Student: The target is a bacterial DUF3791 domain-containing protein: MDGEVLEKVYQERLEERIIAYLAQVRKCSLEEAMDLYYQSKLADKIHEGVEGIQYLDYKVLVQILEETELSAKHS

The starting nanobody is: EVQLVESGGGLVQPGGSLTLSCAASGFTVSDLGMAWYRQAPGKKRELVAFIIRRGTTNYMDSVKGRFTISRDNAKNSVYLQMNSLRAEDTAVYYCAAVLKDTLDFSWGQGTLVTVSS

Structure prediction before any mutation:
């Protein structure tokens, strides 16, 4: 099986976990969490596999998103 | 202007320990996500350990329990404590900073760790 296909499956499962946890942490709908995630630069980096960032734990990735791209929305 | 300088690499026997250091300039280490990567001969550079701005850490499974990433804000430095070293840990180790606004990576020059009997 092509390694790129396996990586894409891994990324899809990862993204599902990210979105679910993001919705939980922000207390928002899954649709709102999907919008926040897919508009993010983090999602682009994960999709491209930039420097293996997709291998970080999904809860850590959500914390990264919260403390970088989404931090201004808390104030 | 972000600069990262690694040190502490060397030759060590299996089961041994090393501490890698990463001195940062041009930014405060607590303001960015910081990481250690490694690249073994003929392989892609791979993530080893990550510490986010708030201090949460993450490790690849093969090093979990053996390696510890930490930072010292007073020295503006990041460390990788490597214990119970194995031959497969042999690699050039790179310090990296993840820029907040772009999530781009800034890299040090690397320090070689050789684990051999």

Tutor: All structures and binding changes here are computed predictions, not observations.

Student: Numbering sequentially along each chain, binder Val98 in CDR3 has no steady target contact. True or false: Val98→Leu weakens binding.

Tutor: False; predicted binding is far tighter, and this becomes the parent sequence. Leu98 only grazes target Ile64, while binder Met60 gains target Tyr55 and binder Phe105 loses target Val50. The longer side chain may improve the fit, though these contacts hardly explain so large a gain.

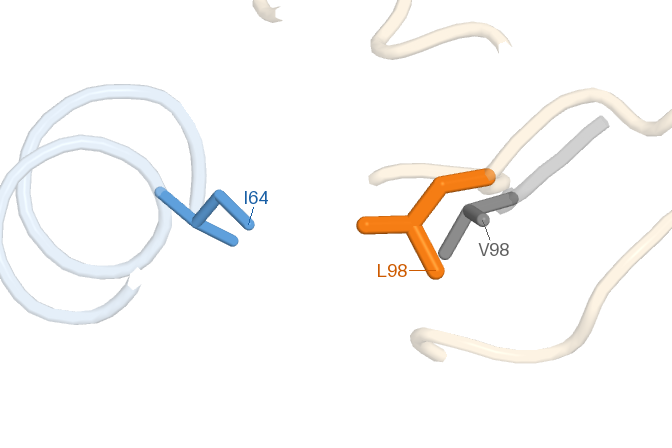
Val98→Leu beside target Ile64, with the old side chain gray, the new one orange and target residues blue. The close-ups each come from a single predicted structure, whose polar contacts are dashed; the text follows the consensus of the predictions, so the two can differ.

Student: In CDR2, binder Asn58 rests against target Leu56 and Val60 and hydrogen-bonds to the backbone of target Asp57. Is Asn58→Tyr favourable or unfavourable?

Tutor: Strongly unfavourable, as modelled. Tyrosine touches target Leu56 and Asp57 and bonds to the Tyr55 backbone instead, while binder Met60 loses Tyr55. The ring is probably too bulky.

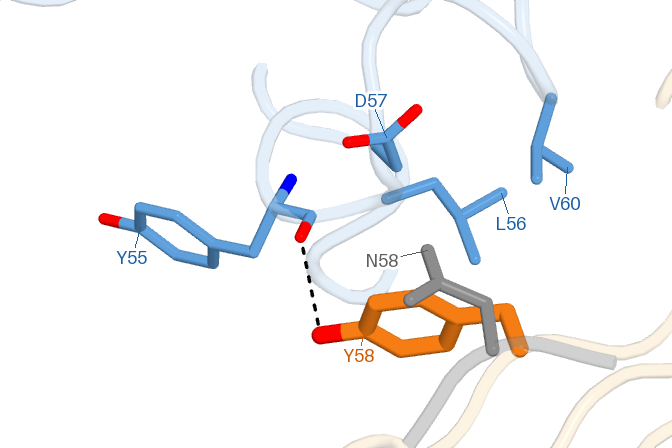
Asn58→Tyr with target Tyr55, Leu56, Asp57 and Val60.

Student: Replacing that same asparagine, is Asn58→Phe an upgrade or a downgrade?

Tutor: A large predicted downgrade. This ring also touches target Leu56 and Asp57, but makes no hydrogen bond. Binder Leu98 settles against target Ile64, yet the contact with target Tyr55 disappears again. Aromatic bulk seems unwelcome with or without a hydroxyl.

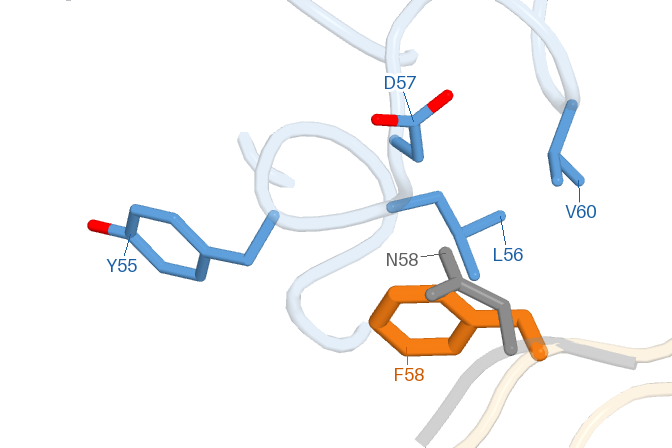
Asn58→Phe with target Tyr55, Leu56, Asp57 and Val60.

Student: Binder Ile52, also in CDR2, lies against target Gln63, Ile64 and Glu67. Would Ile52→Arg help or hurt?

Tutor: It is expected to hurt badly. No reliable bound arrangement emerges, so contacts cannot explain why; perhaps a long, charged side chain fits poorly against this helix.

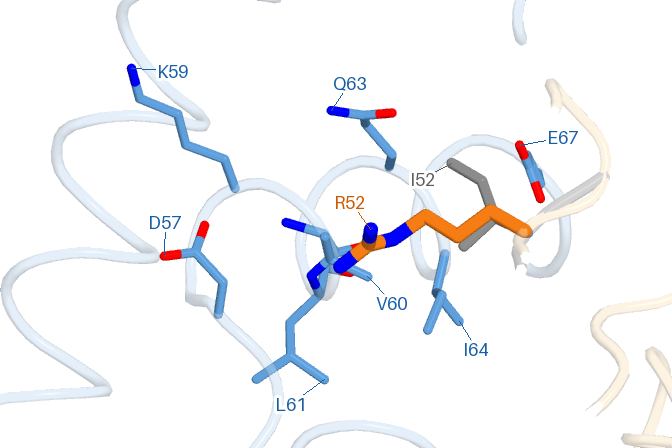
Ile52→Arg laid onto the parent's pose, near target Val60, Gln63, Ile64 and Glu67.

Student: Back to binder Asn58 and its bond to target Asp57. True or false: Asn58→Asp loosens binding.

Tutor: False; computed binding is tighter, and the change joins the parent sequence. Aspartate keeps that bond and the contacts with target Leu56 and Val60. Its similar shape presumably preserves the fit; the charge may help, but no new contact accounts for the gain.

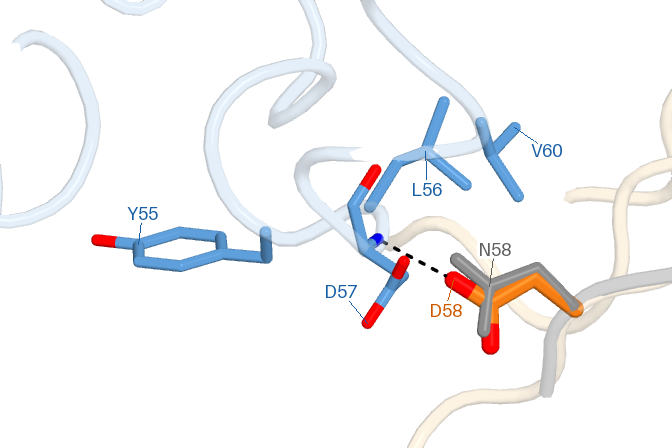
Asn58→Asp with target Tyr55, Leu56, Asp57 and Val60.

Student: Binder Asp104 in CDR3 forms a salt bridge with target Lys45. Is Asp104→Tyr favourable or unfavourable?

Tutor: Unfavourable, by prediction. Tyrosine merely brushes Lys45, and binder Leu103 trades its packing against that lysine for a backbone hydrogen bond. Losing the charge pair is the likely cost.

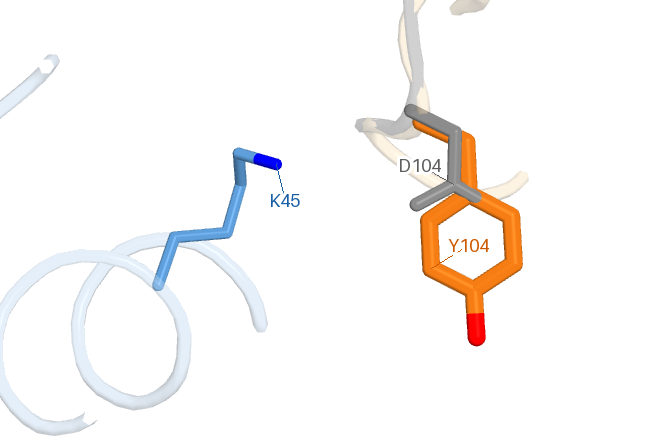
Asp104→Tyr beside target Lys45.

Student: Binder Asp58 now holds target Leu56, Asp57 and Val60. Is Asp58→Leu an upgrade or a downgrade?

Tutor: A steep downgrade in the model, with no dependable pose. Leucine is similar in size but its side chain cannot hydrogen-bond, suggesting that polarity matters too.

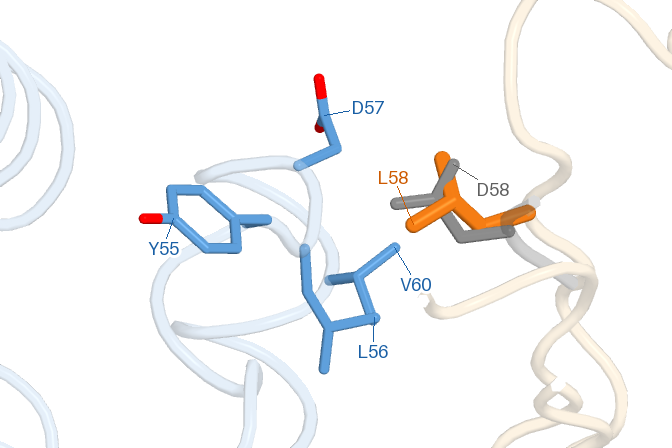
Asp58→Leu with target Tyr55, Leu56, Asp57 and Val60.

Student: Binder Arg53 in CDR2 leans on target Glu67, with one hydrogen bond from its own backbone and another to the glutamate's backbone. Would Arg53→Lys help or hurt?

Tutor: Neither, really; predicted binding is similar, so arginine stays. Lysine keeps the packing and the first bond, and the lost second bond appears dispensable.

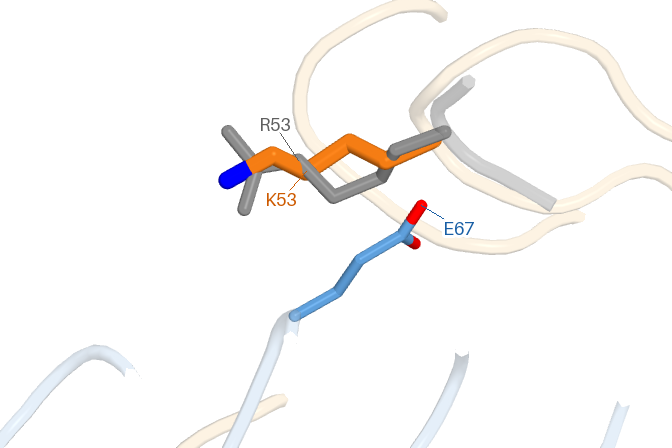
Arg53→Lys beside target Glu67.

Student: True or false: Arg53→Tyr, at that same contact, binds less tightly than the parent sequence.

Tutor: True, as computed. Tyrosine touches target Glu67 without hydrogen bonds, and binder Ile52 and Arg54 lose their hold on it. Binder Leu32 gains target Glu67 and Thr68, and binder Phe50 gains target Val60, apparently without compensating. The ring may displace the loop.

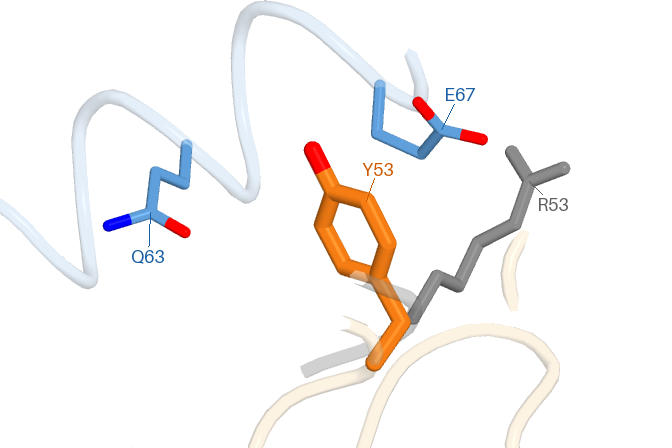
Arg53→Tyr with target Gln63 and Glu67.

Student: Returning to binder Ile52, against target Gln63, Ile64 and Glu67, is Ile52→Glu favourable or unfavourable?

Tutor: The prediction is unfavourable. Glutamate touches target Val60 and Gln63 but sits near the negative Glu67. Binder Arg53 gains a salt bridge to Glu67, yet it and Arg54 lose their backbone bonds there. Repulsion plausibly unsettles the loop.

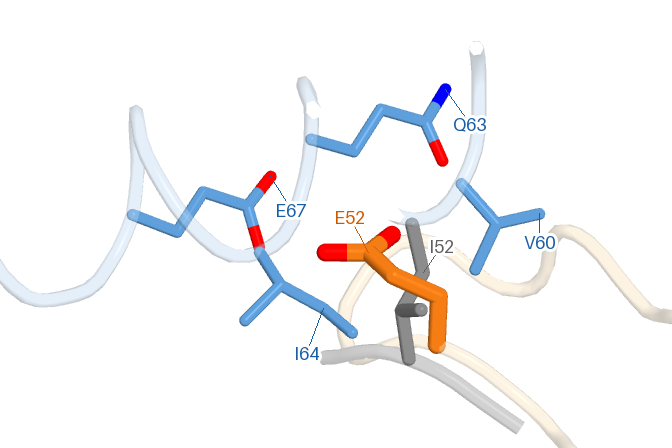
Ile52→Glu with target Val60, Gln63, Ile64 and Glu67.

Student: For the same isoleucine, is Ile52→Tyr an upgrade or a downgrade?

Tutor: A major computed downgrade. Tyrosine touches the same three target residues as isoleucine, but both backbone bonds to target Glu67 again vanish despite a new salt bridge, and binder Asp58 loses target Leu56. Making room for the ring probably shifts CDR2.

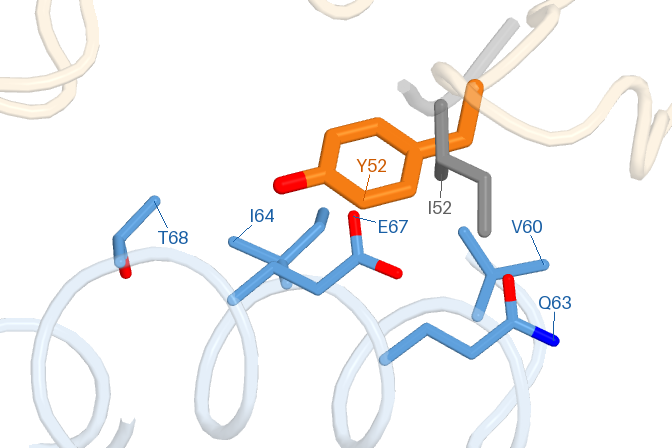
Ile52→Tyr with target Val60, Gln63, Ile64, Glu67 and Thr68.

Student: Binder Phe105 in CDR3 sits against target Glu51 and Ile53. Would Phe105→Pro help or hurt?

Tutor: Hurt severely, the model predicts, and the binder's placement becomes uncertain. Proline removes the aromatic surface and constrains the backbone; either could be responsible.

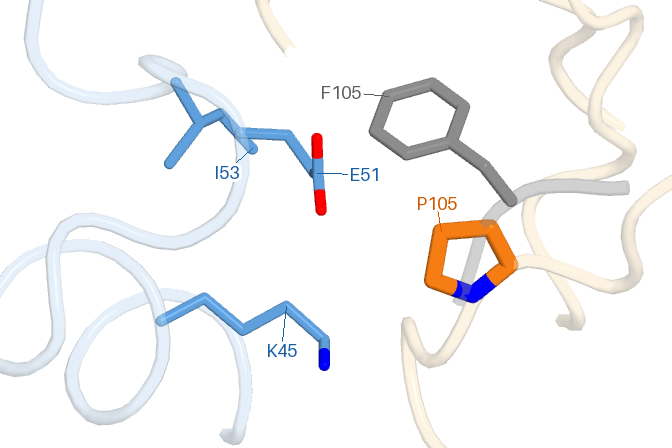
Phe105→Pro with target Lys45, Glu51 and Ile53.

Student: Binder Asp58 still bonds to the backbone of target Asp57. True or false: Asp58→Ile weakens binding.

Tutor: True; modelled binding is far weaker, with no trustworthy pose to inspect. Like leucine, isoleucine lacks the small polar group this site seems to need.

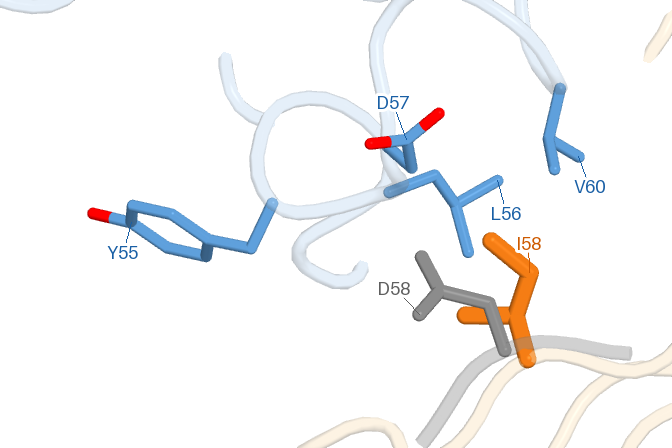
Asp58→Ile with target Tyr55, Leu56, Asp57 and Val60.

Student: Binder Arg53 still packs against and bonds to target Glu67. Is Arg53→Met favourable or unfavourable?

Tutor: Favourable in the prediction, so it enters the parent sequence. Methionine retains the packing and the bond from its own backbone. A flexible, unbranched chain seems sufficient without positive charge, although the contacts do not show why it does better.

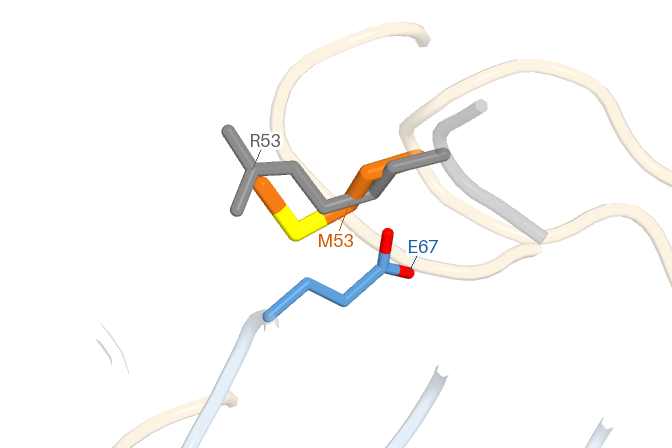
Arg53→Met beside target Glu67.

Student: With binder Ile52 still against target Gln63, Ile64 and Glu67, is Ile52→Thr an upgrade or a downgrade?

Tutor: Neither; it is a predicted sideways move, and isoleucine stays. Threonine touches and hydrogen-bonds to target Gln63, which binder Arg54 now also contacts. That may offset the lost packing against target Ile64 and Glu67.

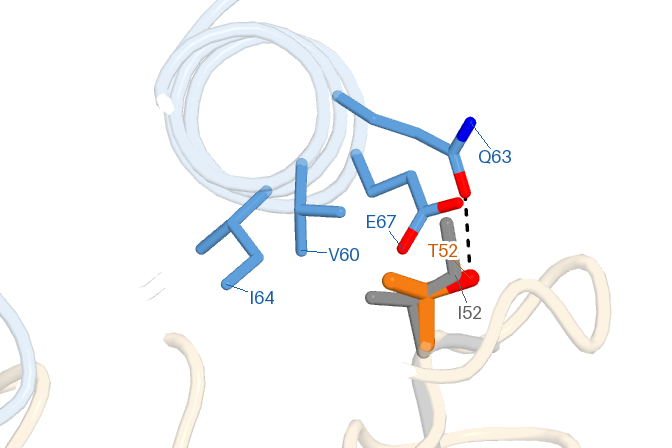
Ile52→Thr with target Val60, Gln63, Ile64 and Glu67.

Student: Binder Met53 has its packing and backbone bond with target Glu67. Would Met53→His help or hurt?

Tutor: It is predicted to hurt greatly. Histidine makes no lasting target contact. Target Glu67 also loses binder Ile52 and the backbone bond from binder Arg54, while binder Asp58 loses target Leu56. As with tyrosine, a ring seems to disturb the loop.

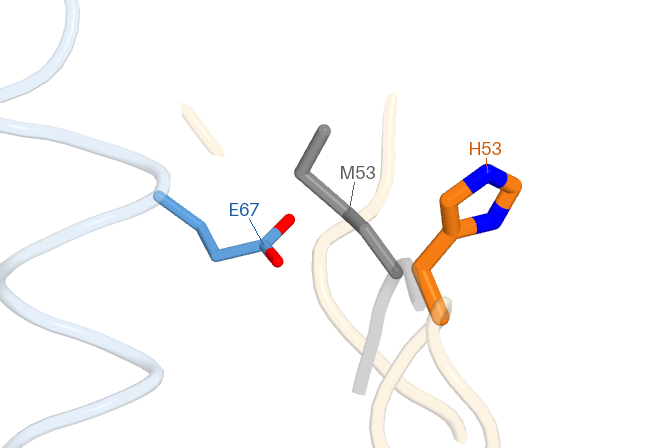
Met53→His beside target Glu67.

Student: Which variant ranks best overall?

Tutor: Val98→Leu + Asn58→Asp + Arg53→Met, with a confidently modelled interface and far better predicted binding than the start: EVQLVESGGGLVQPGGSLTLSCAASGFTVSDLGMAWYRQAPGKKRELVAFIIMRGTTDYMDSVKGRFTISRDNAKNSVYLQMNSLRAEDTAVYYCAALLKDTLDFSWGQGTLVTVSS

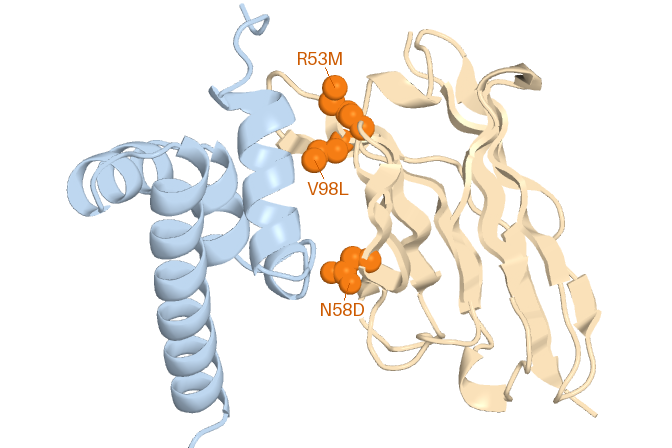
The final complex, with the target pale blue, the binder pale orange and side chains that differ from the start as orange spheres.

Student: What does this target want from a binder?

Tutor: In CDR2, the predictions favour a small polar residue at 58, preferably aspartate, bonding to the backbone of target Asp57. They favour compact, branched isoleucine or threonine at 52 and a flexible chain at 53, preferably methionine, preserving the backbone bonds to target Glu67. In CDR3, they favour leucine at 98, aspartate at 104 opposite target Lys45, and phenylalanine at 105 against target Glu51.

Several unvaried positions also carry the modelled interface: binder Tyr37 meets target Glu51, binder Leu47, Phe50 and Met60 gather around target Leu56, binder Arg54 pairs with target Glu67, and binder Leu103 lies against the target's helices. The predictions discourage aromatic rings at binder positions 52, 53 and 58, charge at 52, nonpolar side chains at 58, tyrosine at 104 and proline at 105.